Nanobody designs against a bacterial DUF1330 protein

The target is a bacterial DUF1330 domain-containing protein. Its site combines a helical face of hydrophobic and charged residues, arginines on nearby strands, a glycine-containing loop and the N-terminal segment.

Target sequence: MATRMYNGRAGVAWRRGRERIGMAGYMLIDTDIFDQDVFAEFAVKIVEVMEAHGGRFLVRGGTTEVMDGDWVPHRIVIMEFESFEVARGFVNSPEYAALQDLRERCMHARTMIVDGV

Starting nanobody sequence: QVQLVETGGGLVQPGGSLRLSCTASGFTFSSYVDYWVRQAPGKGLEWLSGISGDGKVTSYARSVKGRFTISRDNAKNTLYLQMNSLQPDDTAVYFCVKNVFDGRSNRDFEYWGQGTQVTVSS

Modelled complex:
């Protein structure tokens, strides 16, 4: 059996975690995907841009349970970068900006970057 | 039962070429993105290349761009990786990965093959 079931293993599938303690930067995204065909094109391109900036997925569409509050997320993505500044550089990069049309044609997203400990 | 089977690995001399294949069976849904990923001895997983389900959009890691080519043949349910100009640092177990998005549950599912060994040595 070569099959691997779901469960949010995407982050482990790309690169192992950093050995540094603290100071990582994170990009947190809640995506509501409404066009899966356009999303497929975006998904292929975003991985290349993220990898070029040293990022990796920690969470990519894993099972999400709301434990408290009235928050209603759709699909959660978390990317990890070497630092907050690197995460900011990724979000503001020309390569990321070039994907804006694709993003807007396939999803509504709420996005933030967050400094780690 | 869903299966992904990689073939085409082996021993090759530096500068050589190999073509990896990944044949899928048992799927009742199409993947939106397929990937090749490798793991060198004692190292973490490294993403190499991706391709959209219709084959029209591709991407590559900087370490392999220009040397590796991803492609697919949907009639045969097969994903390919053509690897040229192989060097000892390309020695690794190579995995195919199919990523499916289920819009009903808003969840991603990843399916992995068992991997095929590529060894680049004199």
């Amino acid at each position: 059996m070569a099959t691997r079931m779901y469960n949010g293993r995407a982050g482990v599938a790309w690169r192992r975690g950093r050995e540094r303690i603290g100071m990582a930067g994170y990009m947190l995204i809640d995506t509501d995907i409404f066009d899966q065909d356009v999303f497929a094109e975006f998904a292929v391109k975003i991985v290349e841009v993220m990898e070029a900036h040293g990022g990796r997925f920690l969470v990519r569409g894993g099972t999400t349970e709301v434990m408290d509050g009235d928050w209603v997320p759709h699909r959660i993505v978390i990317m990890e970068f070497e630092s907050f500044e690197v995460a900011r550089g990724f979000v503001n990069s020309p390569e990321y900006a070039a994907l804006q049309d694709l993003r807007e044609r396939c999803m509504h997203a709420r996005t933030m970057i967050v400094d780690g400990v | 039962q869903v299966q992904l089977v990689e073939t085409g690995g082996g021993l090759v001399q530096p500068g050589g070429s190999l073509r990896l294949s990944c044949t899928a069976s048992g799927f009742t849904f199409s993947s939106y993105v397929d990937y090749w990923v490798r793991q060198a001895p004692g190292k973490g997983l490294e993403w190499l290349s991706g391709i959209s389900g219709d084959g029209k959009v591709t991407s590559y890691a900087r370490s392999v761009k220009g040397r590796f080519t991803i492609s697919r043949d949907n009639a045969k349910n097969t994903l390919y990786l053509q690897m040229n100009s192989l060097q000892p640092d390309d020695t690794a177990v190579y995995f195919c990965v199919k990523n499916v998005f289920d819009g009903r549950s808003n969840r991603d599912f990843e399916y992995w093959g068992q991997g095929t060994q590529v060894t680049v040595s004199s």

All structures and effects on binding here are computed rather than measured. Numbering is sequential along each chain, with no antibody scheme. Mutations are always in the binder, and each design is made from the running best.

At the start, binder CDR1, CDR2 and neighboring framework residues cover the target's helical face from F39 to E51, while CDR3 reaches target R60, G61, T63 and R75.

Once N106R is made in CDR3, the binder is predicted to grip the target far more loosely than the starting design does. Binder N106 rests against target H74, and the variant cannot be placed reliably. A long cationic side chain may be unwelcome near target R75.

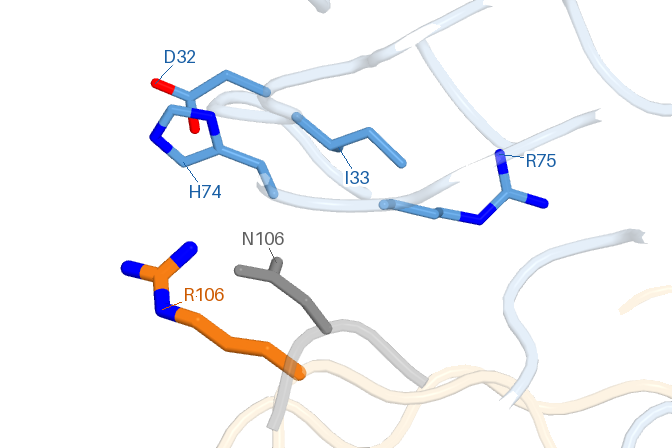
N106R, overlaid on the earlier pose near target D32, I33, H74 and R75, with the old side chain gray, the new one orange and target residues blue. Each close-up shows one of several predicted models, with close polar atoms joined by dashes; some don't hold up in repeat predictions, and the text doesn't count them.

The next variant pairs Y32D in CDR1 with N99R in CDR3, and the computed verdict is destabilizing for binding. Binder Y32 lies against target F39, A40 and A43, while binder N99 grazes target R60. No dependable pose emerges. Lost aromatic packing or repulsion between arginines could each contribute.

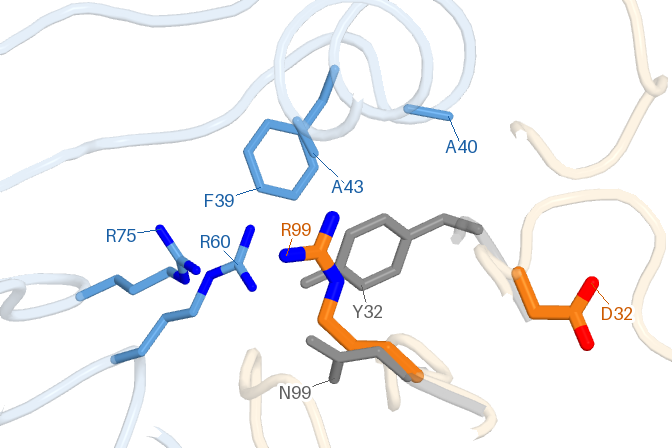
Y32D and N99R, overlaid on the earlier pose near target F39, A40, A43, R60 and R75.

Against the target, the S52Y variant is predicted to perform far worse than the running best. Binder S52 in CDR2 only brushes target V44. The tyrosine variant has no trustworthy pose, perhaps because a ring does not fit so near the helix.

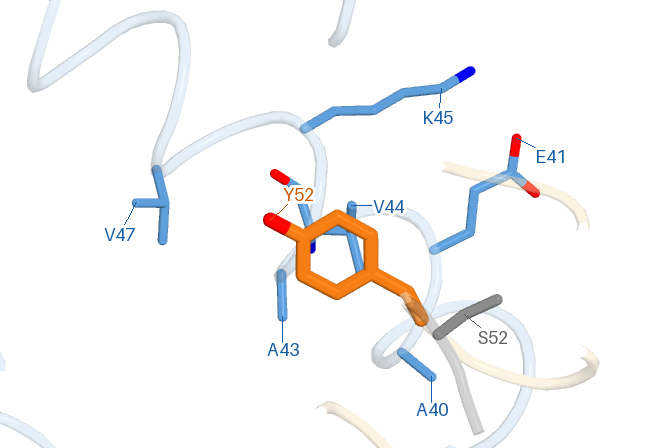
S52Y, overlaid on the earlier pose near target A40, E41, V44 and K45.

With D54N in CDR2, the modelled grip is tighter, and this design becomes the running best. Neither side chain holds a steady target contact, but the pose shifts and binder S52 settles against target A40. Removing a negative charge may ease the approach to a helix bearing target D37 and E41.

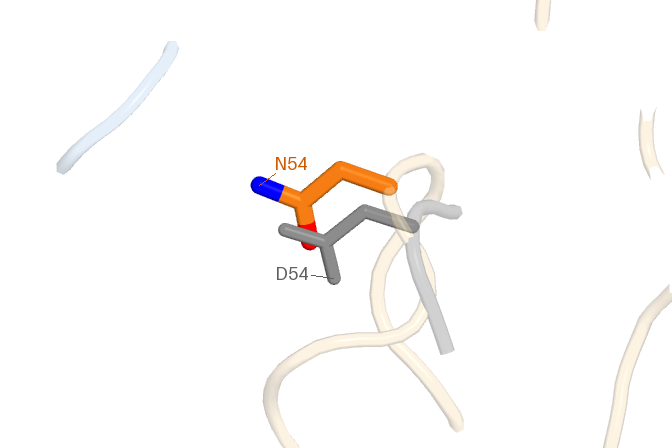
D54N, with no target residue close enough to be drawn.

For G103S in CDR3, the predicted verdict is neutral for binding. Binder G103 skims target Q36, and serine forms a hydrogen bond to it. That bond may only repay the cost of taking polar groups out of water. Glycine stays.

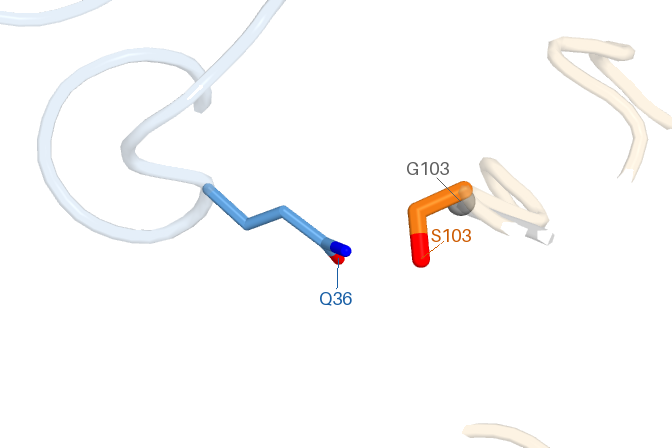
G103S beside target Q36.

The variant with Y35Q in CDR1 and T58I in CDR2 performs far worse than the running best in prediction. Binder Y35 packs against target V47 and hydrogen-bonds to target R60, whereas glutamine scarcely reaches either. Binder position 58 grazes target V44 before and after, and binder S59 loses its packing there. The missing tyrosine is a plausible cause, but the mutations are not separated.

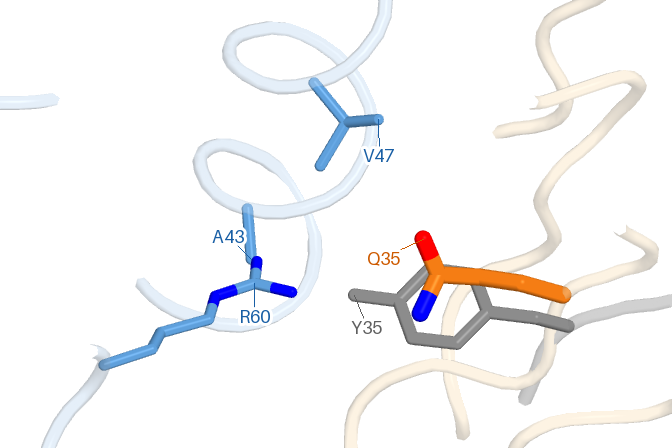
Y35Q beside target A43, V47 and R60.

Once S31Y is made in CDR1, the binder is expected to grip more tightly. Serine has no steady partner, while the larger tyrosine lies against target Q36 and D37. The pose shifts: binder V33 meets target A40, and target E41 gains packing from binder S52 and a hydrogen bond from binder N54. These gains apparently outweigh binder Y32 leaving target F39, A40 and A43. The running best now carries S31Y and D54N.

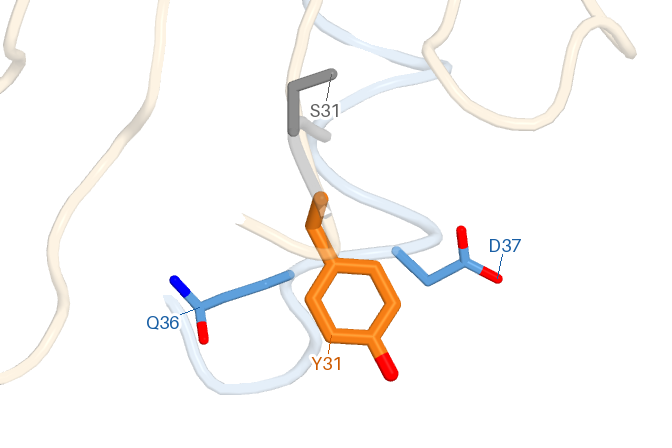
S31Y beside target Q36 and D37.

The change is N106P, and the computed verdict is strongly destabilizing for binding. Proline gives up asparagine's contact with target H74 and finds no steady replacement. Binder N54 also loses its bond to target E41, and binder D108 its packing on target R60. Proline restricts the backbone, so it may reshape CDR3 unfavorably in this background.

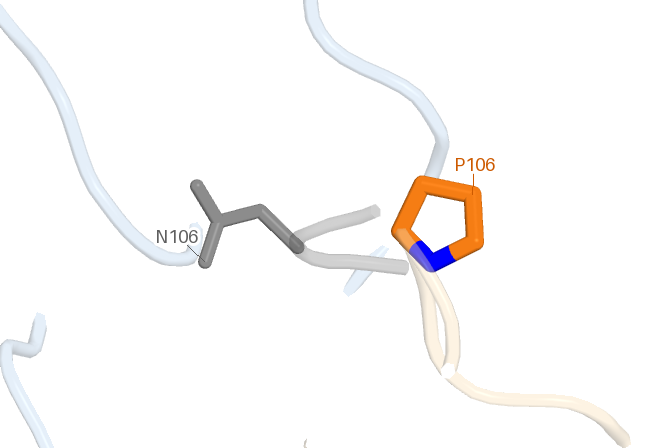
N106P, with the old binder overlaid on the new pose and no target residue close enough to be drawn.

Against the target, the D108I variant is predicted to fare far worse than the running best. Binder D108 in CDR3 packs against target R60 and G61, pairs backbones with that glycine and forms a salt bridge with target R75. Isoleucine cannot supply the charge, which may be why the variant has no reliable placement.

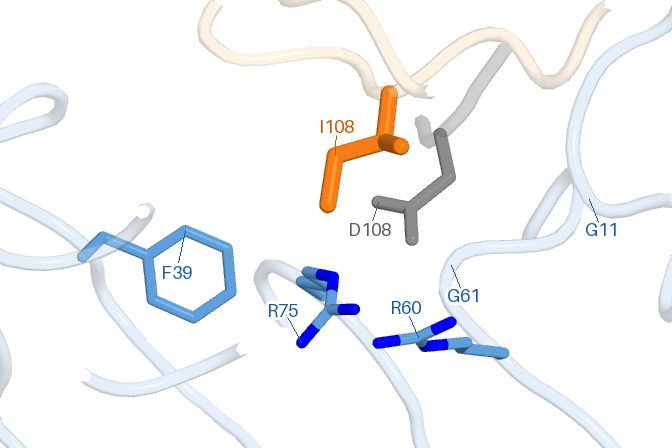
D108I, overlaid on the earlier pose near target R60, G61 and R75.

With F101L and N106W together in CDR3, the modelled grip is far looser. Binder F101 contacts target I33, Q36, F39 and R75, of which leucine keeps only I33. Tryptophan extends binder position 106 from target H74 to target D32, I33 and R75 as well. However, the pose shifts, and binder Y31, N54 and R107 lose interactions with target D37, E41 and T63, respectively. Added local packing does not appear to cover the wider losses.

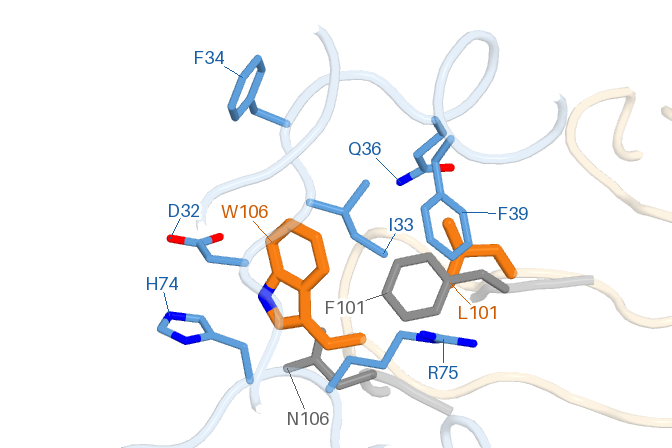
F101L and N106W among target D32, I33, Q36, F39, H74 and R75.

For Y111L at the end of CDR3, the predicted verdict is neutral. Tyrosine has no lasting target contact, leucine just brushes target R4, and binder R107 loses its packing on target T63. The ring seems to matter little here, and the mutation is not kept.

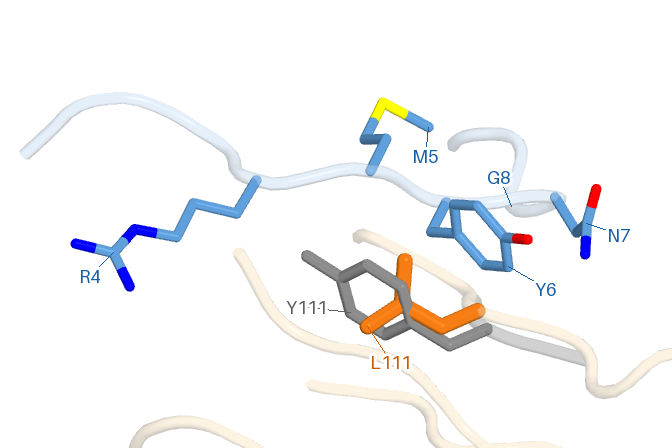
Y111L near target R4, M5 and Y6.

The V57L variant is computed to perform on par with the running best. Binder V57 in CDR2 lies against target E41, V44 and K45. In a shifted pose, leucine keeps target E41 and K45, and binder N54 gains packing on that glutamate. The exchange looks even, and valine stays.

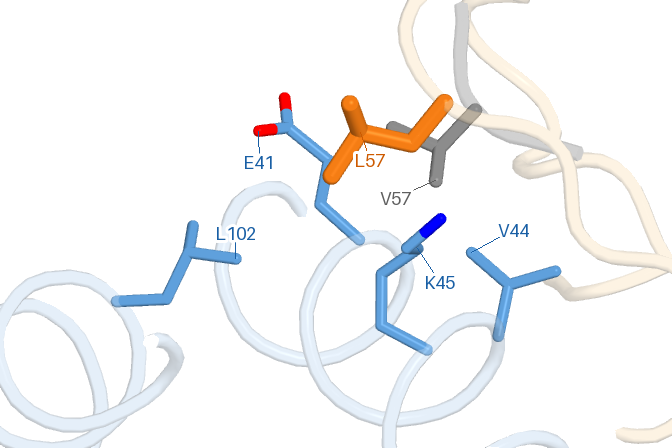
V57L near target E41, V44, K45 and L102.

Once G103A and R107K are made in CDR3, the binder is expected to grip about as tightly as the running best does. Alanine grazes target Q36 as glycine does. Lysine retains arginine's hydrogen bond to target T63, though not its packing. The conservative pair seems tolerated but is not carried forward.

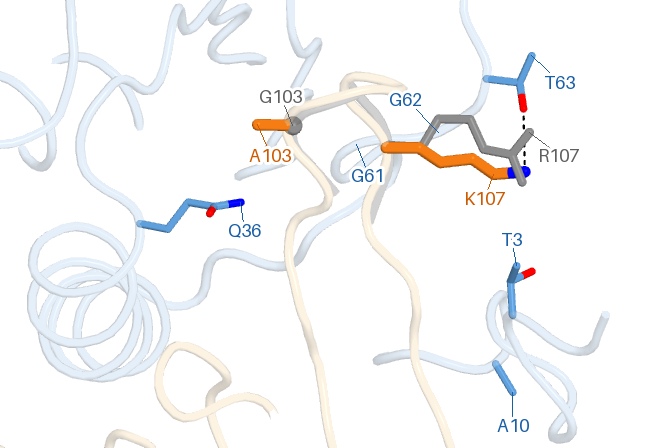
R107K and G103A near target Q36, G61, G62 and T63.

The change is F101L alone, and the computed verdict is destabilizing for binding. In a shifted pose, leucine still touches target I33, Q36 and F39, but lacks phenylalanine's packing on target R75 and the backbone hydrogen bond to target Q36. The broad ring probably fills this patch better. The loss is milder than with N106W included, suggesting that tryptophan adds harm in that pair.

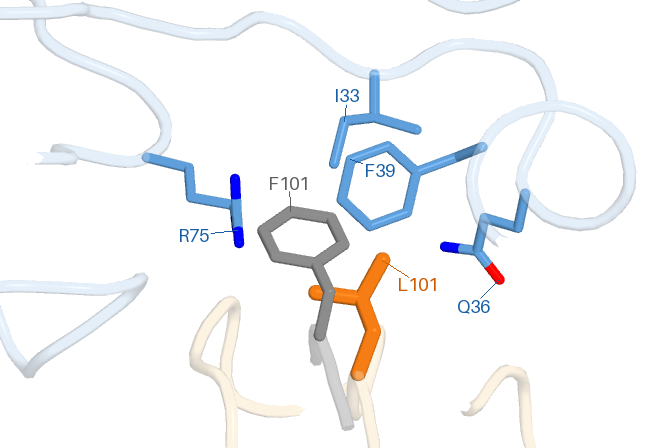
F101L beside target I33, Q36, F39 and R75.

Against the target, the variant with N99Y and N106P is predicted to perform better, and both mutations join the running best. Where binder N99 hardly reaches target R60, tyrosine packs against it and hydrogen-bonds to target R60 and R75. Binder position 106 leaves target H74 and skims target T63. Binder V33 gains target A43, while binder Y31 loses target D37 and binder S52 and N54 lose their interactions with target E41. Since N106P alone does far worse in the same background, N99Y makes the difference, plausibly by reaching the arginines. Whether proline helps alongside the tyrosine is untested.

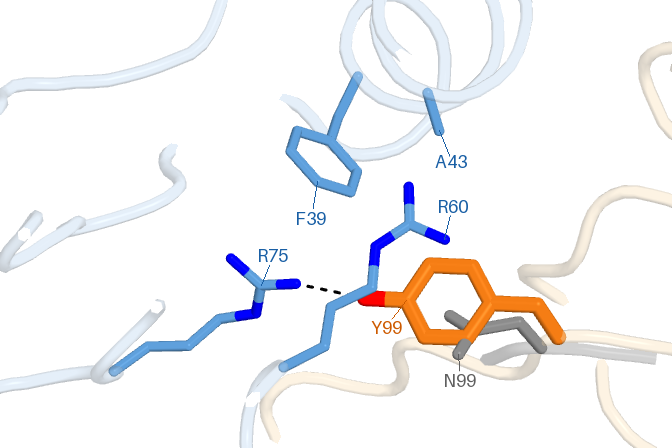
N99Y beside target F39, A43, R60 and R75.

With V57A in CDR2 and E110G in CDR3, the predicted grip is far looser than that of the running best. Binder V57 covers target E41, V44 and K45, while binder E110 lightly touches target M5 and Y6. The variant yields no credible pose. Reduced helix packing or a more flexible CDR3 could be responsible.

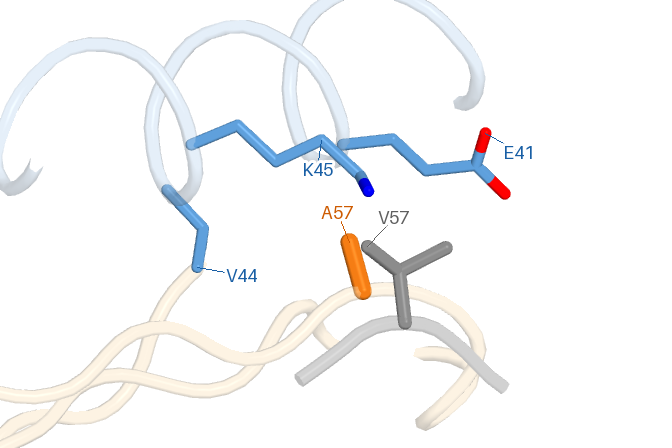
V57A beside target E41, V44 and K45.

For Y31S with Y99S, the computed verdict is strongly destabilizing for binding. Binder Y31 rests on target Q36 and binder Y99 engages target R60 and R75, but neither serine holds a steady contact. The pose shifts and binder V33 loses target A43. A hydroxyl without the ring's reach appears insufficient, though each mutation's share is unknown.

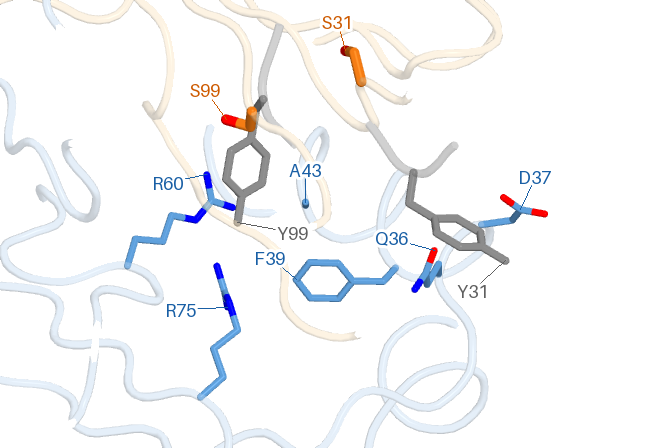
Y99S and Y31S near target Q36, D37, R60 and R75.

The D108I variant, now in the background containing binder Y99, is predicted to perform far worse than the running best. Isoleucine keeps the backbone bond and packing with target G61, but replaces the salt bridge to target R75 with simple packing. Binder R107 loses target G62. Binder S52 gains target A40 and binder Y99 bonds to the backbone of target R60, without rescuing the design. With the backbone pairing intact, the missing charge is the likeliest cause.

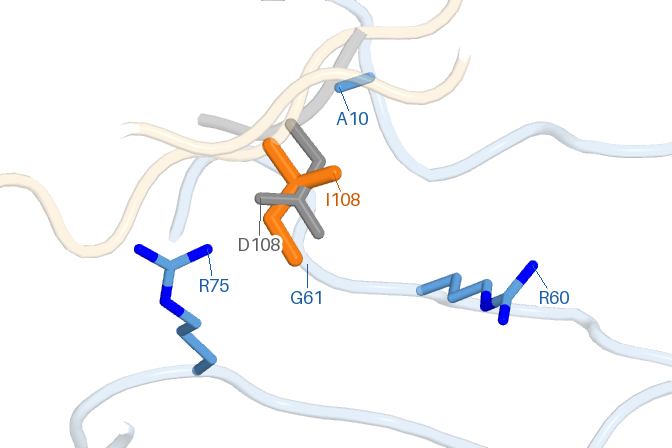
D108I beside target A10, R60, G61 and R75.

The overall best design carries S31Y, D54N, N99Y and N106P. Its interface is confidently modelled, and it is predicted to bind far better than the start.

Final sequence: QVQLVETGGGLVQPGGSLRLSCTASGFTFSYYVDYWVRQAPGKGLEWLSGISGNGKVTSYARSVKGRFTISRDNAKNTLYLQMNSLQPDDTAVYFCVKYVFDGRSPRDFEYWGQGTQVTVSS

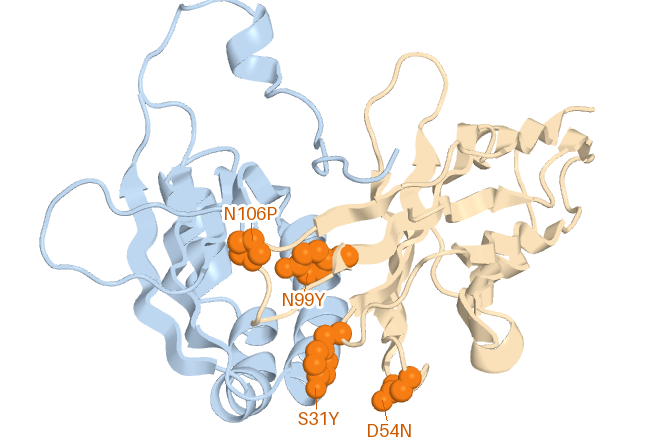
The whole final complex, with the target pale blue, the binder pale orange and side chains that differ from the start as orange spheres.

The predictions favor a binder that meets target R60 and R75 with a carboxylate at position 108 and tyrosine at 99, and probably tyrosine at 35 too. Around target Q36, they prefer aromatic binder residues: tyrosine over serine at 31 and phenylalanine over leucine at 101. Along the helix, they favor neutral asparagine over aspartate at binder 54 and small serine over tyrosine at 52, with valine or leucine at 57. Binder V33, W47, S59 and K65 also line this face, the last in a salt bridge with target E48, but are never varied.

Binder positions 103, 107 and 111 accept the substitutions tried without predicted gain. The predictions disfavor a hydrophobic replacement for binder D108, bulk at 52, and shrinking the tyrosines at 31 and 99 together. At binder 106, they disfavor arginine and apparently tryptophan, and proline does well only alongside binder Y99.